The target was a protein adenylyltransferase from Methanomicrobiales, and the sequence used may represent a single domain of it. The binder, a 120-residue nanobody, was modelled against a mostly helical site that combined hydrophobic side chains with polar and charged ones.

Target sequence: MVSIAVTTIIRKGRGGEDLRRLEEHLTILRESFGVRRIGIFGSVARGEETPASDIDILVEFARGRATFQNFMSLIAYLEDLFGRKVDVVTTGGIDPYLRPYTLREVIWCEA

Starting nanobody: QVQLVESGGGLVQAGGSLRLSCAASGSTPRLNIMGWYRQAPGKQREVVATSLRSGGTNYADSVKGRFTISRDNDKNTVDLQMNNLKPEDTADYYCRAISISRGSPPDIYWGQGTQVTVSS

Predicted structure:
């Protein structure tokens, strides 16, 4: 679990801007892409990102929305939003050996 | 300023077909999402179909297999082919477009709507 103090620091830095942009699009992500939860993990969540870093996104889709076409469309939308490469992983698609670490570090967007 | 203009609505017998068209005009940014919504009398507005610029489509369960959405990214048009129409499809149909060319927050555009009436 990322502590409240660490989460506050990350939200104020460069990763916090990425997270705020994502949060501003939550209504569209829910309505048009069937997103239940979406968050940032990896170097951005750890406060270690550079301007060239990819953005690691963790997503949970609503039932019946985890299709290949929807997934690829979400990637395209997020790359337009951020202007750089994003790596999107579904909650069901996390590498089993990395799952506890990914879930511990992810910073979820909340409405 | 983007203006969305719908056309193709009207009166049709049950079992018939209509094609709705929506064109974006004016100084039009890149439109990331275009879609069709409808509102029947006394009901909330609901999504009918969406078309993502990247090619993804989605349909409300009530119209799957009967309606087909298509878009032309170059012309900024989105069409809704409606087949095997039922009286329950009677509604005002609205075009919606979303652009994120200005980043956040997203820009959302609505058309004025076109009436579809399906008689028994």
């Amino acid at each position: 679990m990322v502590s409240i103090a660490v989460t506050t620091i990350i939200r104020k830095g460069r990763g916090g801007e990425d997270l705020r942009r994502l949060e501003e699009h939550l209504t569209i992500l829910r309505e048009s892409f069937g997103v239940r939860r979406i968050g940032i993990f990896g170097s951005v969540a750890r406060g270690e990102e550079t301007p060239a870093s990819d953005i690691d996104i963790l997503v949970e889709f609503a039932r019946g929305r985890a299709t290949f076409q929807n997934f690829m469309s979400l990637i395209a939308y997020l790359e337009d939003l951020f202007g750089r490469k994003v790596d999107v992983v579904t909650t069901g698609g996390i590498d089993p050996y990395l799952r506890p670490y990914t879930l511990r570090e992810v910073i979820w967007c909340e409405a | 300023q983007v203006q969305l203009v719908e056309s193709g609505g009207g009166l049709v017998q049950a079992g018939g077909s209509l094609r709705l068209s929506c064109a974006a005009s004016g100084s039009t940014p890149r439109l990331n999402i275009m879609g069709w919504y409808r509102q029947a009398p006394g009901k909330q507005r609901e999504v009918v179909a969406t078309s993502l610029r990247s090619g993804g489509t989605n349909y409300a369960d009530s119209v799957k297999g009967r309606f087909t959405i298509s878009r032309d990214n170059d012309k900024n048009t989105v069409d809704l082919q409606m087949n095997n129409l039922k009286p329950e499809d009677t509604a005002d149909y609205y075009c919606r477009a979303i652009s994120i060319s200005r980043g956040s927050p997203p820009d959302i555009y609505w058309g004025q709507g076109t009436q579809v009436t399906v008689s028994s």

Residues were numbered sequentially along each chain, not by an antibody scheme. All structures and binding changes came from computational prediction, and none was measured. Each mutant was compared with the parent, meaning the best design up to that point.

In the starting model, the nanobody's CDR1 lay against target F33, Y77 and D80, and CDR2 against F33 and S73. CDR3 reached target E24, H25, I28, E31, Y77, D80 and L81.

## Mutant 1: S54->T

The change S54->T in CDR2 was predicted to leave binding about the same. Serine donated or accepted a hydrogen bond with target S73, and threonine, which also carries a hydroxyl, kept that bond. The extra methyl group brought no evident benefit, and the parent was retained.

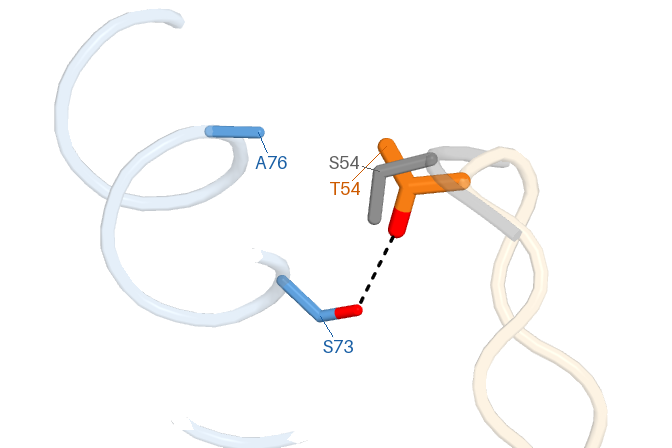
S54->T near target S73 and A76, with the old side chain in gray, the new one in orange and target residues in blue. Here and below, any dashes link polar atoms that lie close in one sampled model; the text goes by what most predictions agree on, which may be fewer bonds.

## Mutant 2: N32->H

In CDR1, N32->H was predicted to diminish binding. The asparagine had rested against target Y77 while hydrogen-bonding to D80. The mutant could not be placed reliably, so its contacts were unknown, but the larger, rigid imidazole may have been unable to serve both partners. The change was dropped.

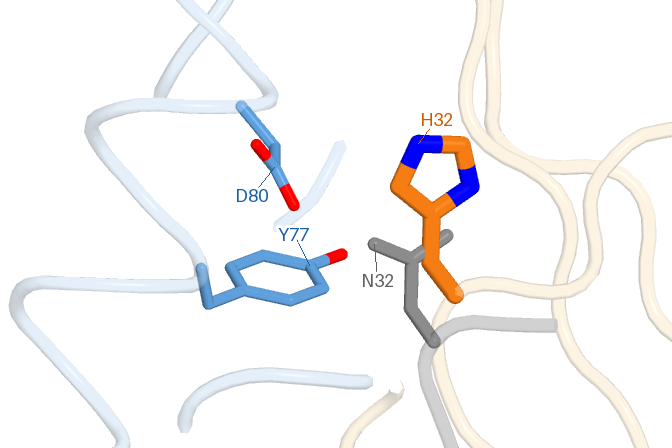
N32->H beside target Y77 and D80.

## Mutant 3: I100->G

I100->G, in CDR3, was predicted to diminish binding sharply. The isoleucine had nestled among target H25, Y77, D80 and L81, and without it the model found no dependable arrangement of the complex. Glycine probably left this partly hydrophobic patch uncovered and may also have loosened the loop. The parent stood.

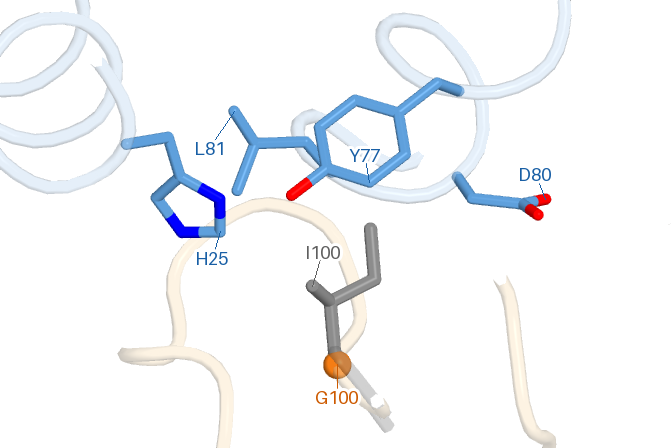
I100->G, overlaid on the parent's pose, with target H25, Y77, D80 and L81.

## Mutant 4: N32->D and L52->K

Combining N32->D in CDR1 with L52->K in CDR2 was predicted to diminish binding greatly, and the resulting pose was uncertain. Aspartate would put a negative charge where asparagine had bonded to the acidic target D80. Lysine would put a positive charge where leucine had lain against target F33 and S73. Either could have been responsible, and neither was kept.

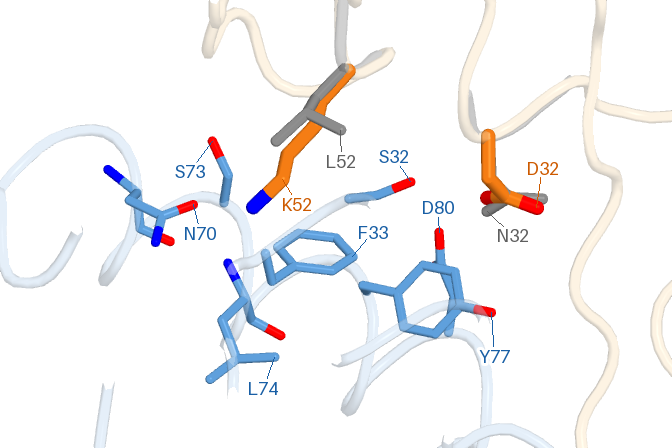
L52->K and N32->D, overlaid on the parent's pose, near target F33, S73, Y77 and D80.

## Mutant 5: I100->V

The CDR3 change I100->V was predicted to boost binding. Valine, one carbon smaller than isoleucine, still reached target H25, Y77, D80 and L81. Elsewhere, nanobody S54 traded its hydrogen bond to target S73 for simple packing. These contacts did not explain the gain, although the contrast with glycine suggested that the patch needed a hydrophobic side chain and fitted a compact one best. This mutant became the parent.

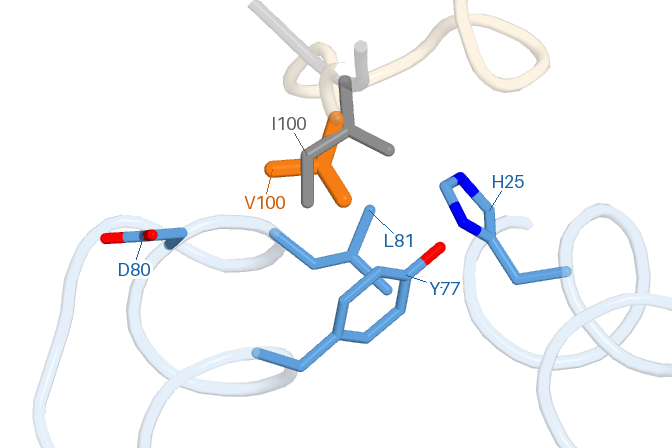
I100->V among target H25, Y77, D80 and L81.

## Mutant 6: L52->G and G56->L

Two CDR2 changes, L52->G and G56->L, were together predicted to have little effect on binding. Position 52 gave up its contacts with target F33 and S73, while position 56, which had only grazed Q69 and S73, now pressed against F33, Q69, N70 and S73. Nanobody Y37 also met target E31, N58 bonded to the E31 backbone, and S54 returned from packing to hydrogen bonding with S73. The new leucine may have compensated for the old one by covering some of the same surface. The parent was unchanged.

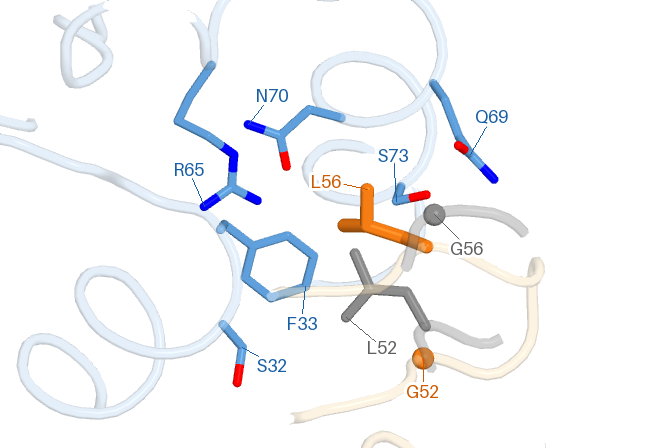
G56->L and L52->G near target F33, Q69, N70 and S73.

## Mutant 7: G55->T and G103->T

With G55->T in CDR2 and G103->T in CDR3, the nanobody's binding was predicted to diminish. Position 55 went from brushing target Q69 and S73 to a backbone hydrogen bond with S73, while position 103 lost its faint contact with R21. Nanobody R102 gained a backbone hydrogen bond to R21, and S54 no longer packed against S73. The added bonds evidently did not pay off, perhaps because threonine restricted backbone shapes available to one or both glycines. Both changes were discarded.

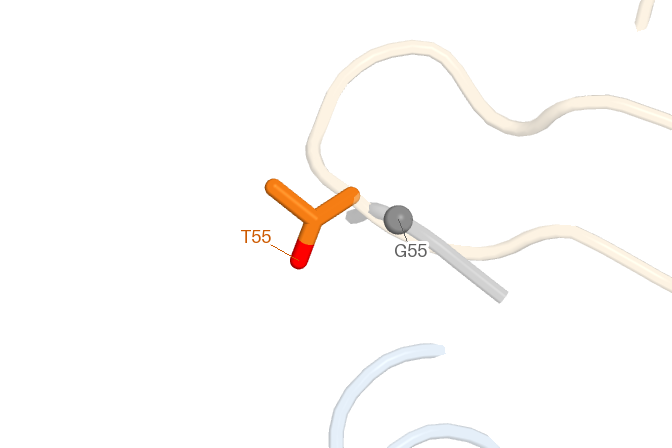
G55->T, with no target residue near enough to be drawn.

## Mutant 8: R30->H and G55->R

R30->H in CDR1, paired with G55->R in CDR2, was predicted to diminish binding severely, and no trustworthy pose emerged. R30 had packed against target D80 and formed a salt bridge with it, which the shorter, mostly neutral histidine would be unlikely to reproduce. G55, at the fringe of target Q69 and S73, acquired a long charged side chain. The two effects could not be separated here, and the parent was kept.

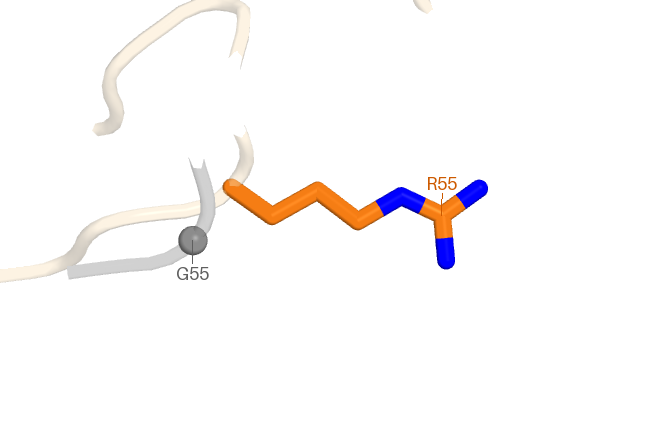
G55->R, shown without target residues because none lay close enough.

## Mutant 9: L52->T and S54->T

Introducing L52->T and S54->T into CDR2 was predicted to boost binding. T52 preserved the leucine's packing against target F33 and S73 and added a hydrogen bond to S73. T54 also bonded to S73, where the parent's serine had only packed. Two hydroxyls thus addressed one polar target residue while F33 stayed covered. S54->T alone had been neutral, which pointed to position 52 or the combination, although that test used an earlier parent. Both changes were carried forward.

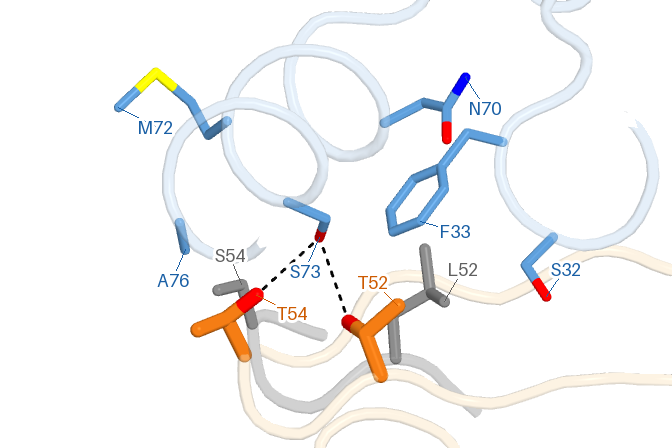
L52->T and S54->T near target F33, N70, S73 and A76.

## Mutant 10: G103->P

G103->P in CDR3 was predicted to diminish binding. Neither residue held a lasting contact with the target, and the only gain was packing between nanobody T50 and target S32. The contacts therefore offered no explanation, but proline's constrained backbone may have distorted the loop. It was not adopted.

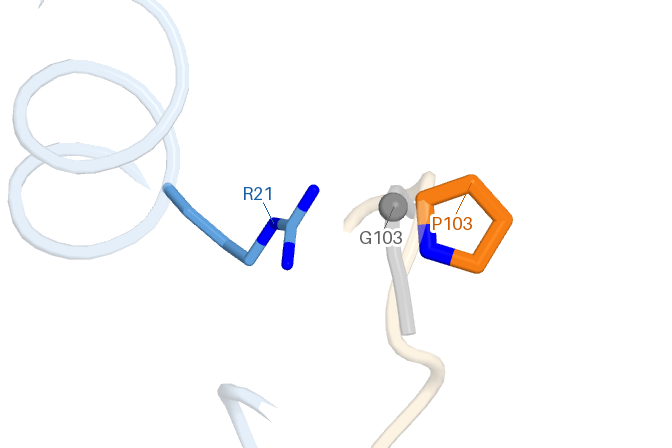
G103->P near target R21.

## Mutant 11: G55->R

On its own, the CDR2 change G55->R was predicted to diminish binding substantially. The glycine's backbone hydrogen bond to target Q69 disappeared, and arginine merely skimmed Q69 and S73. Together with mutants 7 and 8, this suggested that the turn preferred glycine. It also meant that the loss in mutant 8 could not be pinned on R30->H. G55 stayed.

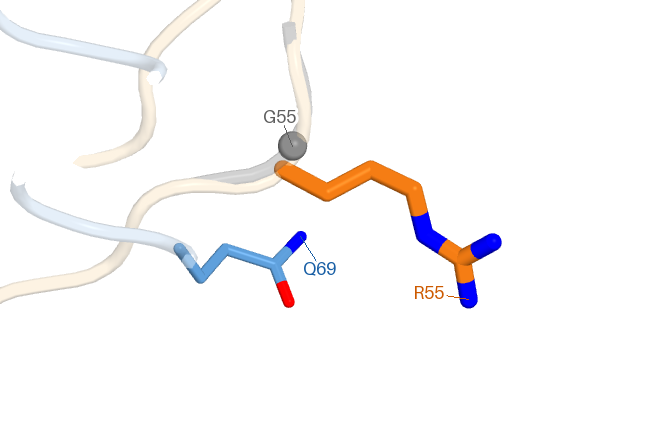
G55->R beside target Q69.

## Mutant 12: T54->G

Binding was predicted to diminish with T54->G in CDR2. The hydrogen bond to target S73 went with the hydroxyl, leaving only marginal contact with Q69 and S73. Since serine and threonine had performed alike, a small hydroxyl-bearing side chain appeared to be what suited this position. T54 was retained.

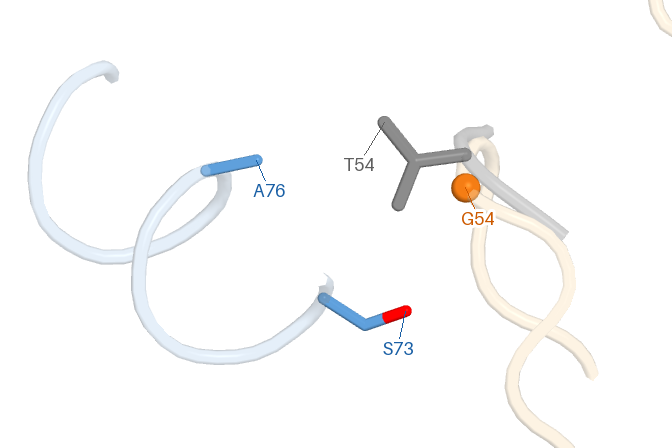
T54->G near target S73 and A76.

## Mutant 13: G103->Y

G103->Y, in CDR3, was predicted to diminish binding markedly, and the model could not settle on a pose. The glycine had no persistent target contact to lose. As threonine and proline had also appeared here in poorer mutants, the loop probably needed glycine's flexibility or small size. The parent remained.

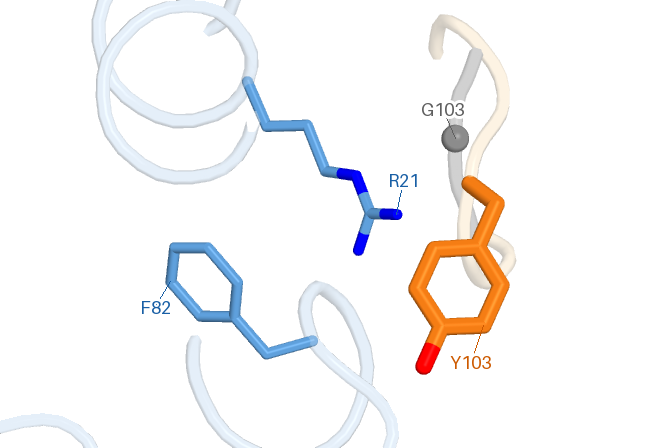
G103->Y, overlaid on the parent's pose, with target R21 and F82.

## Mutant 14: N58->S and R102->F

The pairing of N58->S in CDR2 with R102->F in CDR3 was predicted to diminish binding strongly, with no reliable placement of the nanobody. N58 had hydrogen-bonded to target R65, which serine may have been too short to reach. R102 had no stable contact, so phenylalanine possibly added exposed hydrophobic surface without a partner. Neither change was tested alone or kept.

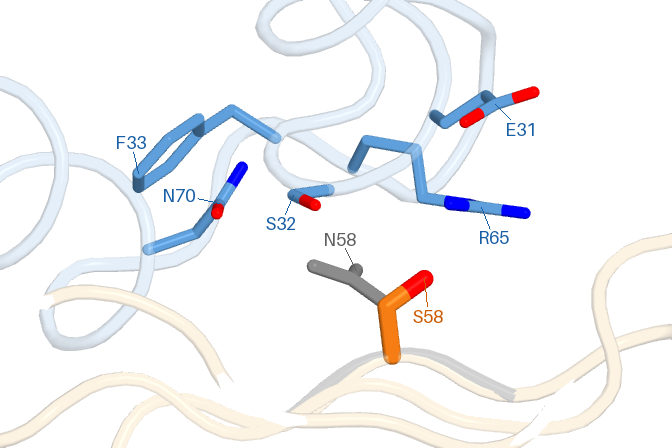
N58->S, overlaid on the parent's pose, near target E31, S32 and R65.

## Mutant 15: N58->F and P106->V

N58->F in CDR2 and P106->V in CDR3 were jointly predicted to diminish binding by a wide margin. The nanobody shifted on the target, and neither new residue made a consistent contact. The bond from position 58 to target R65 was lost, as were the packing of position 106 against H25 and I28 and that of V100 against L81. Phenylalanine lacked asparagine's polar amide, and valine lacked the ring that may have braced CDR3, so either could have contributed. The pair was dropped.

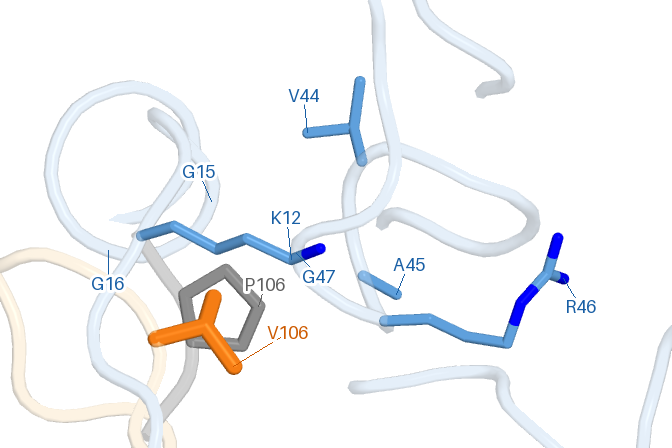
P106->V, with the parent overlaid on the mutant's pose, near target K12, G15, G16 and V44 through G47.

## Mutant 16: R102->W and P105->I

Changing CDR3 by R102->W and P105->I was predicted to diminish binding considerably and left the pose undetermined. R102 had not engaged the target steadily, and P105 had only brushed target E24 and H25, so lost contacts explained little. Bulky hydrophobic groups or the missing proline may have altered the loop's shape. The parent was retained.

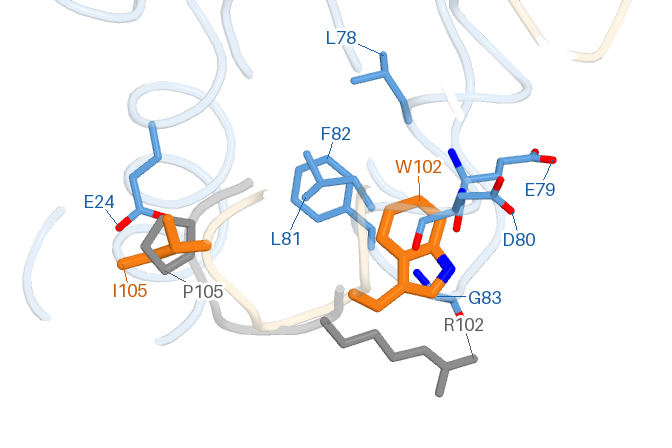
R102->W and P105->I, overlaid on the parent's pose, near target E24 and L78 through G83.

## Mutant 17: T52->H

T52->H in CDR2 was predicted to boost binding. Histidine gave up the threonine's hydrogen bond to target S73 but kept the packing against F33 and S73 and extended it to Y77. Nanobody T50 also packed against target S32 and bonded to its backbone, and framework D61 formed a salt bridge with target R65. The flat, polar ring plausibly suited a spot bordered by two aromatic residues and a serine. The change was kept.

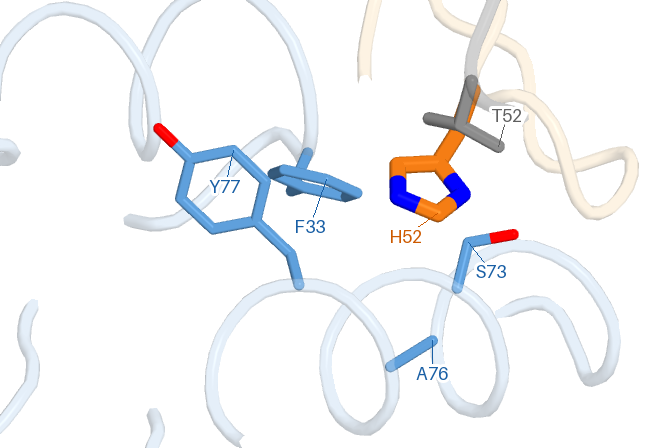
T52->H among target F33, S73, A76 and Y77.

## The resulting design and what the target favored

Mutant 17 was the best design overall, differing from the start by L52->H, S54->T and I100->V. It was predicted to bind far better than the starting nanobody, and its modelled interface was of moderate confidence.

Final nanobody: QVQLVESGGGLVQAGGSLRLSCAASGSTPRLNIMGWYRQAPGKQREVVATSHRTGGTNYADSVKGRFTISRDNDKNTVDLQMNNLKPEDTADYYCRAISVSRGSPPDIYWGQGTQVTVSS

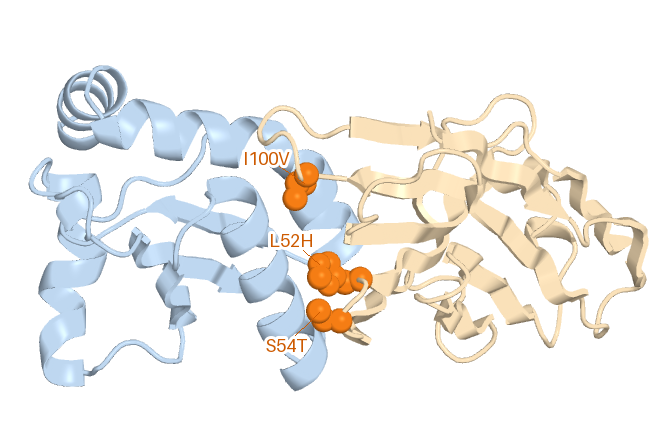
The final complex, with the target in pale blue, the nanobody in pale orange and side chains that differ from the start as orange spheres.

The predictions favored a compact hydrophobic residue at nanobody position 100, against target H25, Y77, D80 and L81. They also favored covering target F33, best achieved by histidine at 52, which reached Y77 as well. A small hydroxyl-bearing residue at 54 suited target S73, and asparagine at 32 suited Y77 and D80.

Other contacts were modelled but not tested individually. Nanobody I33, I98 and P106 supplied nonpolar packing along the target helices, and N58 hydrogen-bonded to target R65 and the E31 backbone. Salt bridges joined nanobody R30 to target D80, R96 to E31 and D61 to R65.

The predictions argued against removing the side chains at 54 or 100 and against replacing G55 or G103, which probably shaped their loops. Less certainly, because the evidence came from paired changes, they disfavored new charges at 32 and 52, aromatic residues at 58 and 102, and loss of the CDR3 prolines.